# A nanobody at the helices and strands of a DUF1330 protein

The surface covered by this nanobody lay on a DUF1330 domain-containing protein from Bradyrhizobium, where a helical stretch ran beside strands bearing hydrophobic and acidic side chains. Every structure here was computed, and each shift in binding reflects how a prediction model rated that variant's interface, with nothing measured.

Target sequence: MKILYQYVAPKVGAKIRLIEGTAFVPATPFQPATERRAFAVTLDIPGEYATFERYHDVEYAAGAFISTCEMFGDVMMRNQVVFVP

Starting nanobody: QVQLVESVGGLVQPGDSLRLSCAASGPNSRILVMAWFRQVPGKEREFVSHIKIAGKTYYADSVEGRFTISRDSAKRTVYLQMNTLAPEDTAAYYCAALRRPRYTTRSAEYYDSWGQGTLVTVSS

Backbone model:
């Protein structure tokens, strides 16, 4: 698993992450088992259960990351997103 | 799980105002977006307005300038002030809450919790 981007909301301390990994696709009678790139947007608010949503497409995942970050701020999210080492 | 309770709606005349409220209760959880939707029987739920956790608001074109969403975060209550009501505003109004990462906040299918709805009737 690889964290592509992270935003930390200053007031709440919420961490929003765009994550890349792999999803296992089980075999069917018509095709073998395989792995594919998968993405998730995670939201971790201190003191609460983490939530997330999964995506197969990086463009949709990036859109969801931006949309979720914007819920926490009034400013352009692109200027506040940092690449996590 | 969040529970949402809307105020009683009403029957009003064209041009009147009405204020709806929605109180959220439930266990330890943050609400990212509180929204109002409305529905006329036989049609899909229509986005009306929402307020995001940071306070930013958005309105459907049909209500912008007439409706105002606001929030009392100390009580986890959101309000919808509806001014200059017209017969086309007649609908069941639903409060909704969103708590997960989502691509969009304007589609009813993405909201996690719903109130029971309250009827607003604007006479013709």
């Amino acid at each position: 698993m690889k964290i592509l981007y992270q935003y930390v909301a200053p007031k709440v301390g919420a961490k929003i992450r765009l994550i890349e990994g792999t999803a296992f696709v089980p075999a069917t009678p018509f095709q073998p088992a395989t792995e594919r790139r998968a993405f998730a947007v995670t939201l971790d608010i201190p003191g609460e259960y983490a939530t997330f949503e999964r995506y197969h497409d990086v463009e949709y995942a990036a859109g969801a990351f931006i949309s979720t970050c914007e819920m926490f701020g009034d400013v352009m999210m692109r200027n506040q997103v940092v690449f996590v080492p | 799980q969040v529970q949402l309770v809307e105020s009683v709606g009403g029957l009003v005349q064209p041009g009147d105002s009405l204020r709806l409220s929605c109180a959220a209760s439930g266990p330890n959880s943050r609400i990212l977006v509180m929204a109002w939707f409305r529905q006329v029987p036989g049609k899909e739920r229509e986005f009306v307005s929402h307020i995001k956790i940071a306070g930013k608001t958005y309105y459907a074109d049909s209500v912008e300038g007439r409706f105002t969403i606001s929030r009392d975060s100390a009580k986890r209550t959101v309000y919808l002030q509806m001014n200059t009501l017209a017969p086309e505003d007649t609908a069941a109004y639903y409060c909704a809450a969103l708590r997960r990462p989502r691509y969009t906040t304007r589609s009813a299918e993405y909201y996690d919790s719903w109130g029971q709805g309250t009827l607003v009737t604007v006479s013709s």

Residues are numbered sequentially along each chain, without an antibody numbering scheme. Each design was made from, and compared with, the best one up to that point, called the parent sequence.

## The patch around target Met71 and Phe72

The first design, K52D+L98M, was predicted to bind more weakly than the starting nanobody. Binder Lys52 in CDR2 and Leu98 in CDR3 had both rested against target Met71. The variant could not be placed reliably, so its contacts were unknown. Aspartate lacks the long carbon stem that lysine can lay against methionine, which may have mattered, but the two changes could not be separated.

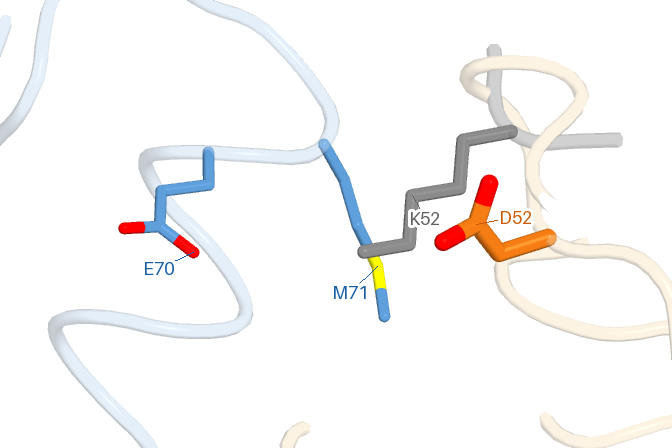
K52D near target Glu70 and Met71, with the old side chain in gray, the new one in orange and target residues in blue. In every panel, a dashed line is a polar contact in that particular model; the discussion ignores those that don't recur across predictions.

With L32M+I53M, computed binding went down sharply. Binder Leu32 in CDR1 and Ile53 in CDR2 had covered target Met71 and Phe72, with Leu32 also reaching Leu43. Again, no trustworthy binding geometry emerged. Methionine is hydrophobic too, but flexible and unbranched, so shape may have counted as well as greasiness.

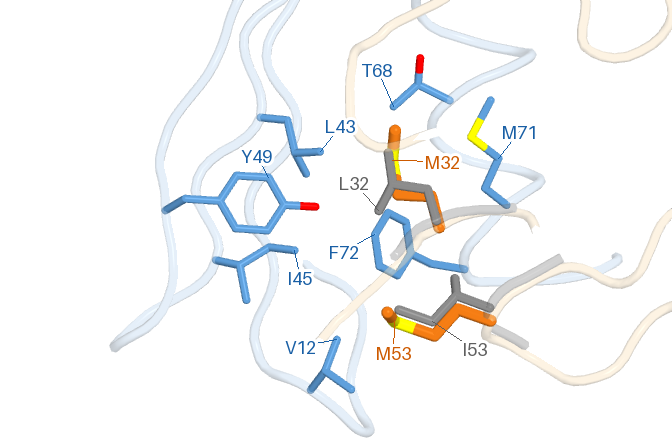
L32M+I53M among target residues including Leu43, Met71 and Phe72.

I53F+R99K left computed binding essentially unchanged. Binder Phe53 kept contact with target Phe72, reached Val12, and met Met71 through a backbone hydrogen bond in place of the earlier packing. In CDR3, binder Arg99 had made a backbone hydrogen bond to target Thr51, whereas Lys99 only grazed Thr51 and Leu43. Gains and losses may have cancelled, and the starting nanobody remained the parent sequence.

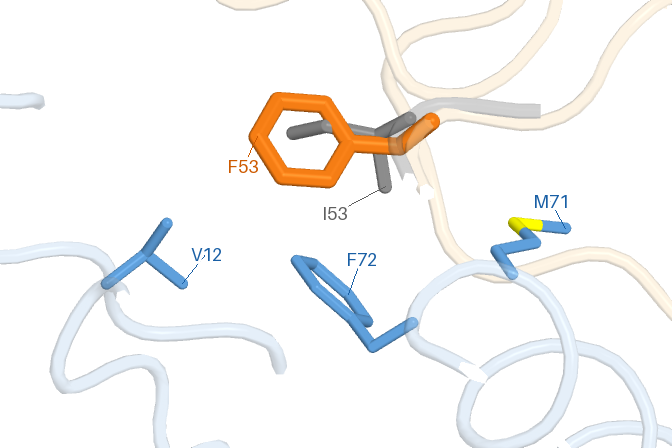
I53F beside target Val12, Met71 and Phe72.

## CDR3 along the target helix

Computed binding went up with T104S, which became the parent sequence. Removing this methyl group from CDR3 left binder residue 104 just brushing target Ser67, as before, while binder Arg99 lost its backbone hydrogen bond to target Thr51. The contacts did not explain the gain.

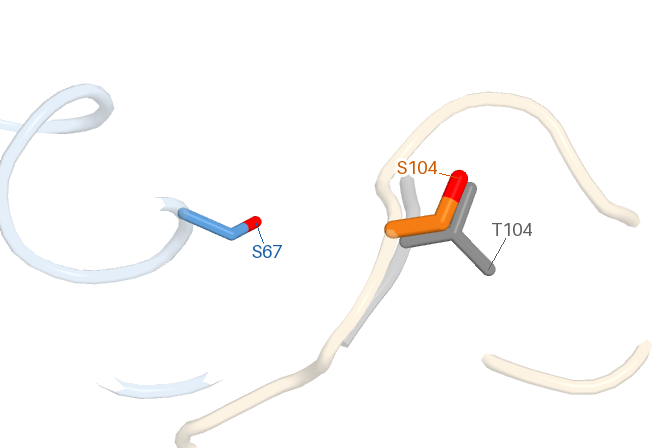
T104S next to target Ser67.

Y103R made no appreciable difference to predicted binding and was set aside. Binder Tyr103 had lain along target Tyr60, Gly63 and Ala64, with a backbone hydrogen bond to Ser67. Arginine kept all of this except the Gly63 contact and added a hydrogen bond to the Tyr60 backbone. Its long stem and flat tip apparently substituted for the ring.

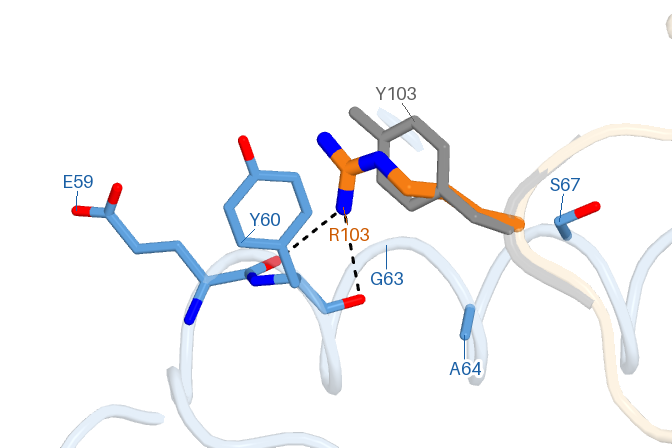
Y103R along target Glu59, Tyr60, Gly63, Ala64 and Ser67.

The next design, I53V+Y103R, was predicted to bind more tightly, and both changes entered the parent sequence. The smaller binder Val53 still touched target Met71 and Phe72, and Arg103 reproduced the tyrosine's contacts. Elsewhere, binder Arg30 reached target Val12, and both Arg30 and Arg99 gained backbone hydrogen bonds to target Tyr49. Since Y103R alone had been neutral, the benefit probably came from valine or from the pairing, perhaps through a small resettling of the loops.

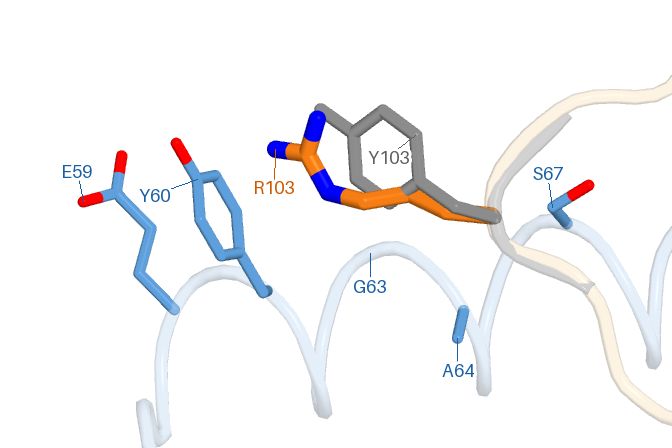
Y103R, from the I53V+Y103R design, beside target Tyr60, Gly63, Ala64 and Ser67.

## The target strands and the neighboring hydrophobic patch

R30Y+A54S raised computed binding and was carried forward. In CDR1, binder Arg30 had formed a salt bridge with target Glu48 and backbone hydrogen bonds to Glu48 and Tyr49. Tyrosine gave these up, along with the Val12 contact, and lay against Ile45, Glu48 and Tyr49. In CDR2, binder Ser54 kept alanine's contacts with target Met71 and Phe72 and added a hydrogen bond to the Met71 backbone.

CDR3 adjusted too: binder Pro101 left target Leu43 and gained contact with Glu53 and a backbone hydrogen bond to Tyr55, while binder Arg100 lost a hydrogen bond to target Thr51. Either the aromatic packing or the new hydroxyl could have helped, as neither was tested alone.

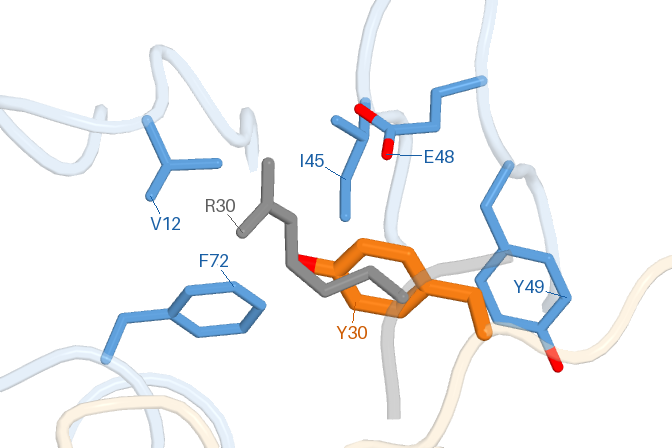
R30Y among target Val12, Ile45, Glu48, Tyr49 and Phe72.

V53P+R99K was predicted to bind far more weakly. Binder Pro53 still touched target Met71 and Phe72, and Lys99 kept the backbone hydrogen bond to target Tyr49 but no longer leaned against that residue. Binder Ser54 lost its added hydrogen bond, Leu98 left target Met71, and Pro101 left target Phe52. R99K had appeared in a neutral design earlier, so distortion of CDR2 by proline was the likelier cause, though unproven.

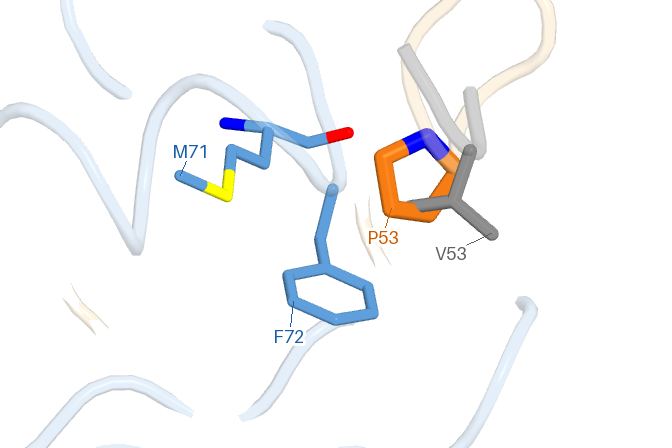
V53P beside target Met71 and Phe72.

Computed binding went down with R102H. In CDR3, binder Arg102 had formed a salt bridge with target Glu53 and backbone hydrogen bonds to Ser67 and Thr68. Histidine, shorter and mostly uncharged, touched Glu53 without the salt bridge and lost the Thr68 bond. This suggested that arginine's reach and charge were both useful.

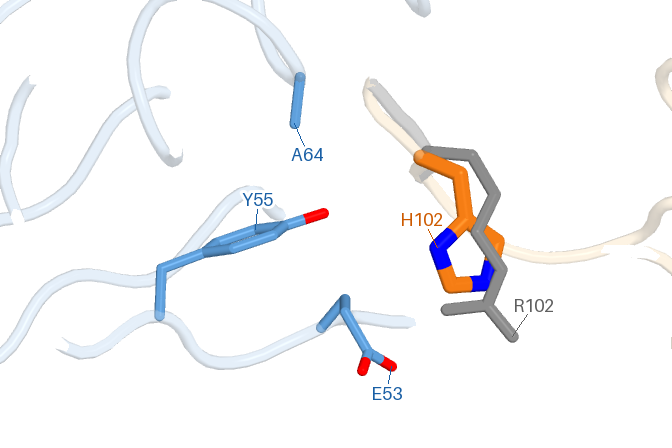
R102H near target Glu53, Tyr55 and Ala64.

For Y30P+V53G, the drop in computed binding was large. Binder Pro30 retained target Ile45 and Tyr49 but lost Glu48. Gly53, with no side chain to cover target Met71 and Phe72, made only a backbone hydrogen bond to Met71, and binder Ser54 again lost its added bond. New contacts from binder Ser29 to target Tyr49 and from Arg103 to the Tyr60 backbone did not compensate. Reduced packing or altered loop shape at either position could have been responsible.

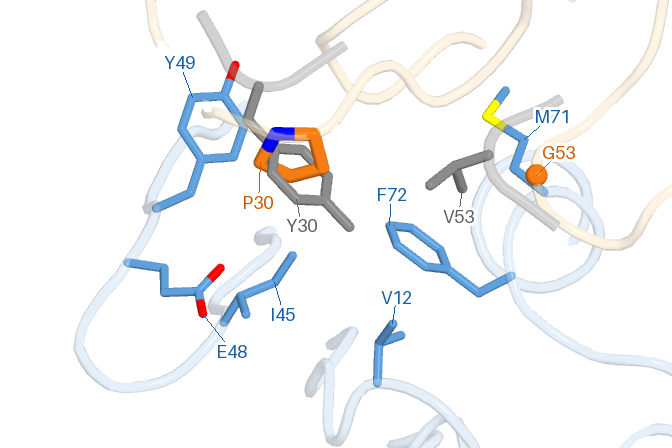
Y30P+V53G among target residues including Ile45, Glu48, Tyr49, Met71 and Phe72.

R102I sent computed binding steeply down. Binder Ile102 kept the backbone hydrogen bond to target Ser67 and touched Met71, but the Glu53 salt bridge and the Thr68 bond disappeared. A hydrophobic contact seemed a poor exchange for pairing with the glutamate.

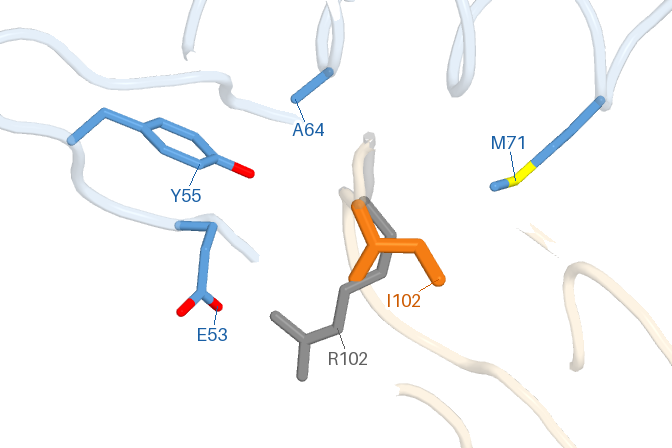
R102I near target Glu53, Tyr55, Ala64 and Met71.

Predicted binding held about level with N28S, and the parent sequence was retained. In CDR1, binder Asn28 had touched target Tyr49, whereas serine hydrogen-bonded to Glu48. A salt bridge also appeared between binder Lys56 and target Asp74. Extra polar contacts did not necessarily mean a better interface.

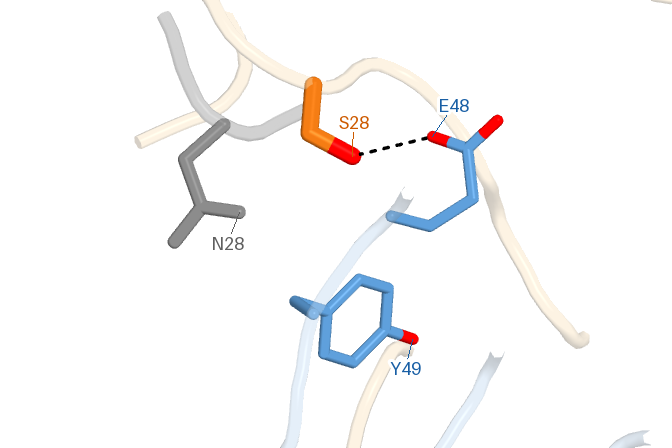
N28S beside target Glu48 and Tyr49.

## CDR3 between strand and helix

The P101A design was predicted to bind much more weakly. Binder Pro101 had nestled among target Val41, Phe52, Glu53 and Thr68, with a backbone hydrogen bond to Tyr55. Alanine lost Phe52 and Thr68, and neighboring Arg102 lost its own bond to target Thr68. The proline ring probably both filled this space and held the loop in shape.

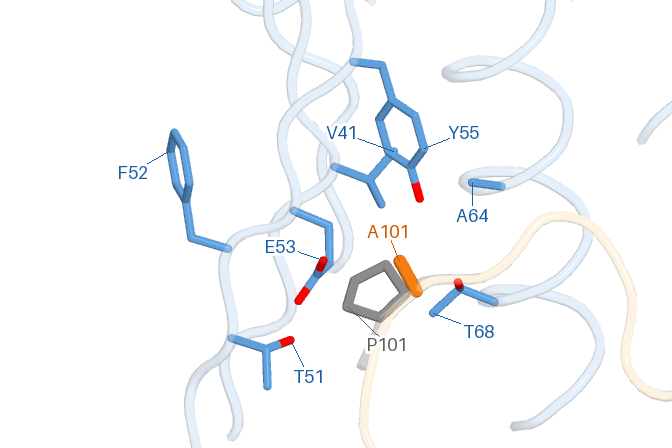
P101A among target residues including Val41, Phe52, Glu53, Tyr55 and Thr68.

L98V+R102Y brought a large fall in computed binding. The changes shortened the binder side chain that had touched target Met71 and removed the charge that had paired with target Glu53. The modelled complex was too uncertain to read new contacts from. The result fitted the other replacements of Arg102, though valine's share was unknown.

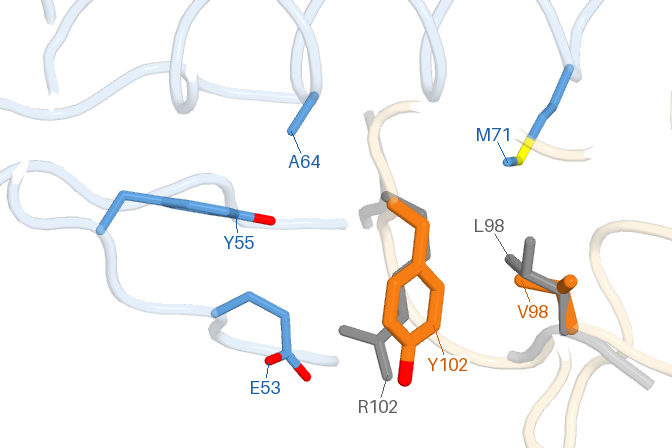
L98V+R102Y near target Glu53, Tyr55, Ala64 and Met71.

With R102N+S104M, the nanobody was predicted to bind far more weakly. Binder Asn102 preserved the backbone hydrogen bonds to target Ser67 and Thr68 but not the salt bridge, and Met104 made no consistent contact where serine had brushed Ser67. Binder Tyr30 gained target Phe72 and Arg100 regained its bond to Thr51, while Arg99 stopped leaning on Tyr49. Backbone bonds alone seemed insufficient at position 102, although the bulkier methionine may also have hurt.

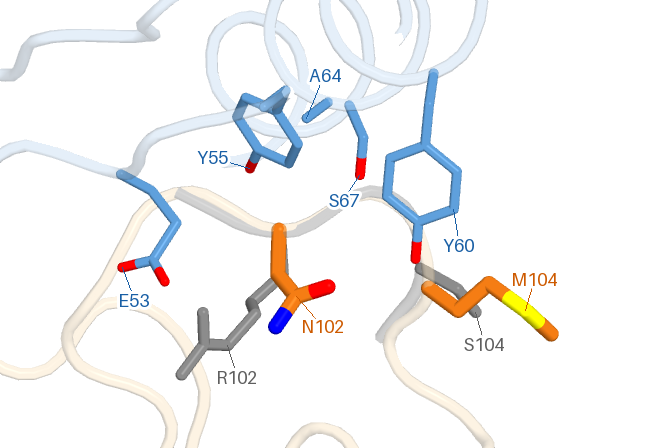
R102N+S104M near target Glu53, Tyr55, Tyr60, Ala64 and Ser67.

Computed binding went down heavily with P101F+R102D, for which no dependable arrangement was found. A bulky ring replaced the binder proline between target Phe52 and Thr68, and a negative charge replaced the partner of target Glu53. Crowding and repulsion were both plausible, but neither was isolated.

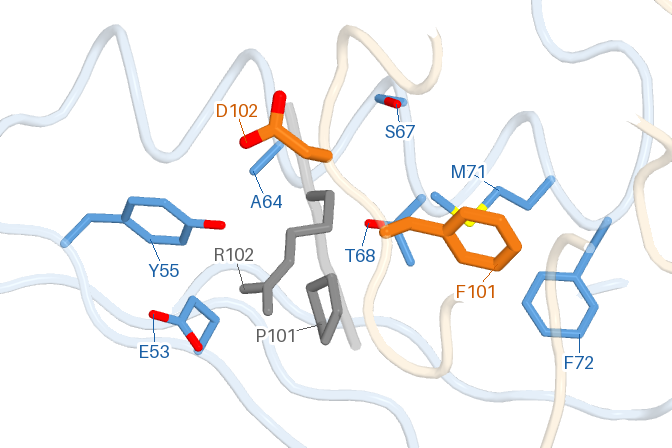
P101F+R102D laid onto the parent sequence's pose, near target residues including Glu53, Ser67 and Thr68.

## The whole interface

The best design carried R30Y+I53V+A54S+Y103R+T104S. It was predicted to bind far more tightly than the starting nanobody, and its interface was modelled with confidence.

Final nanobody: QVQLVESVGGLVQPGDSLRLSCAASGPNSYILVMAWFRQVPGKEREFVSHIKVSGKTYYADSVEGRFTISRDSAKRTVYLQMNTLAPEDTAAYYCAALRRPRRSTRSAEYYDSWGQGTLVTVSS

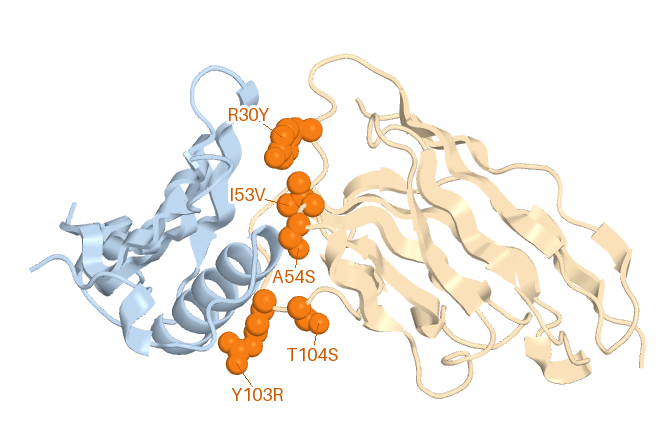
The whole final complex, with the target in pale blue, the binder in pale orange and side chains that differ from the start as orange spheres.

The predictions most clearly favored proline at binder position 101, fitted between target strand and helix, and arginine at 102, paired with target Glu53. Binder Arg100 shared that glutamate but was never varied. Over target Met71 and Phe72, they favored the cluster of binder Leu32, Val33, Lys52, Val53 and Leu98, with a small hydroxyl-bearing Ser54 able to reach the target backbone. Binder Tyr30 suited target Ile45 and Tyr49, although the evidence for it and for that cluster came from paired changes or contacts alone. Along the helix, position 103 accepted tyrosine or arginine, and 104 did better with serine than threonine.

The predictions argued against removing the positive charge at 102 or the proline at 101. More tentatively, they disfavored proline or glycine at 53, and designs that disturbed Leu32, Lys52 or Leu98 around target Met71.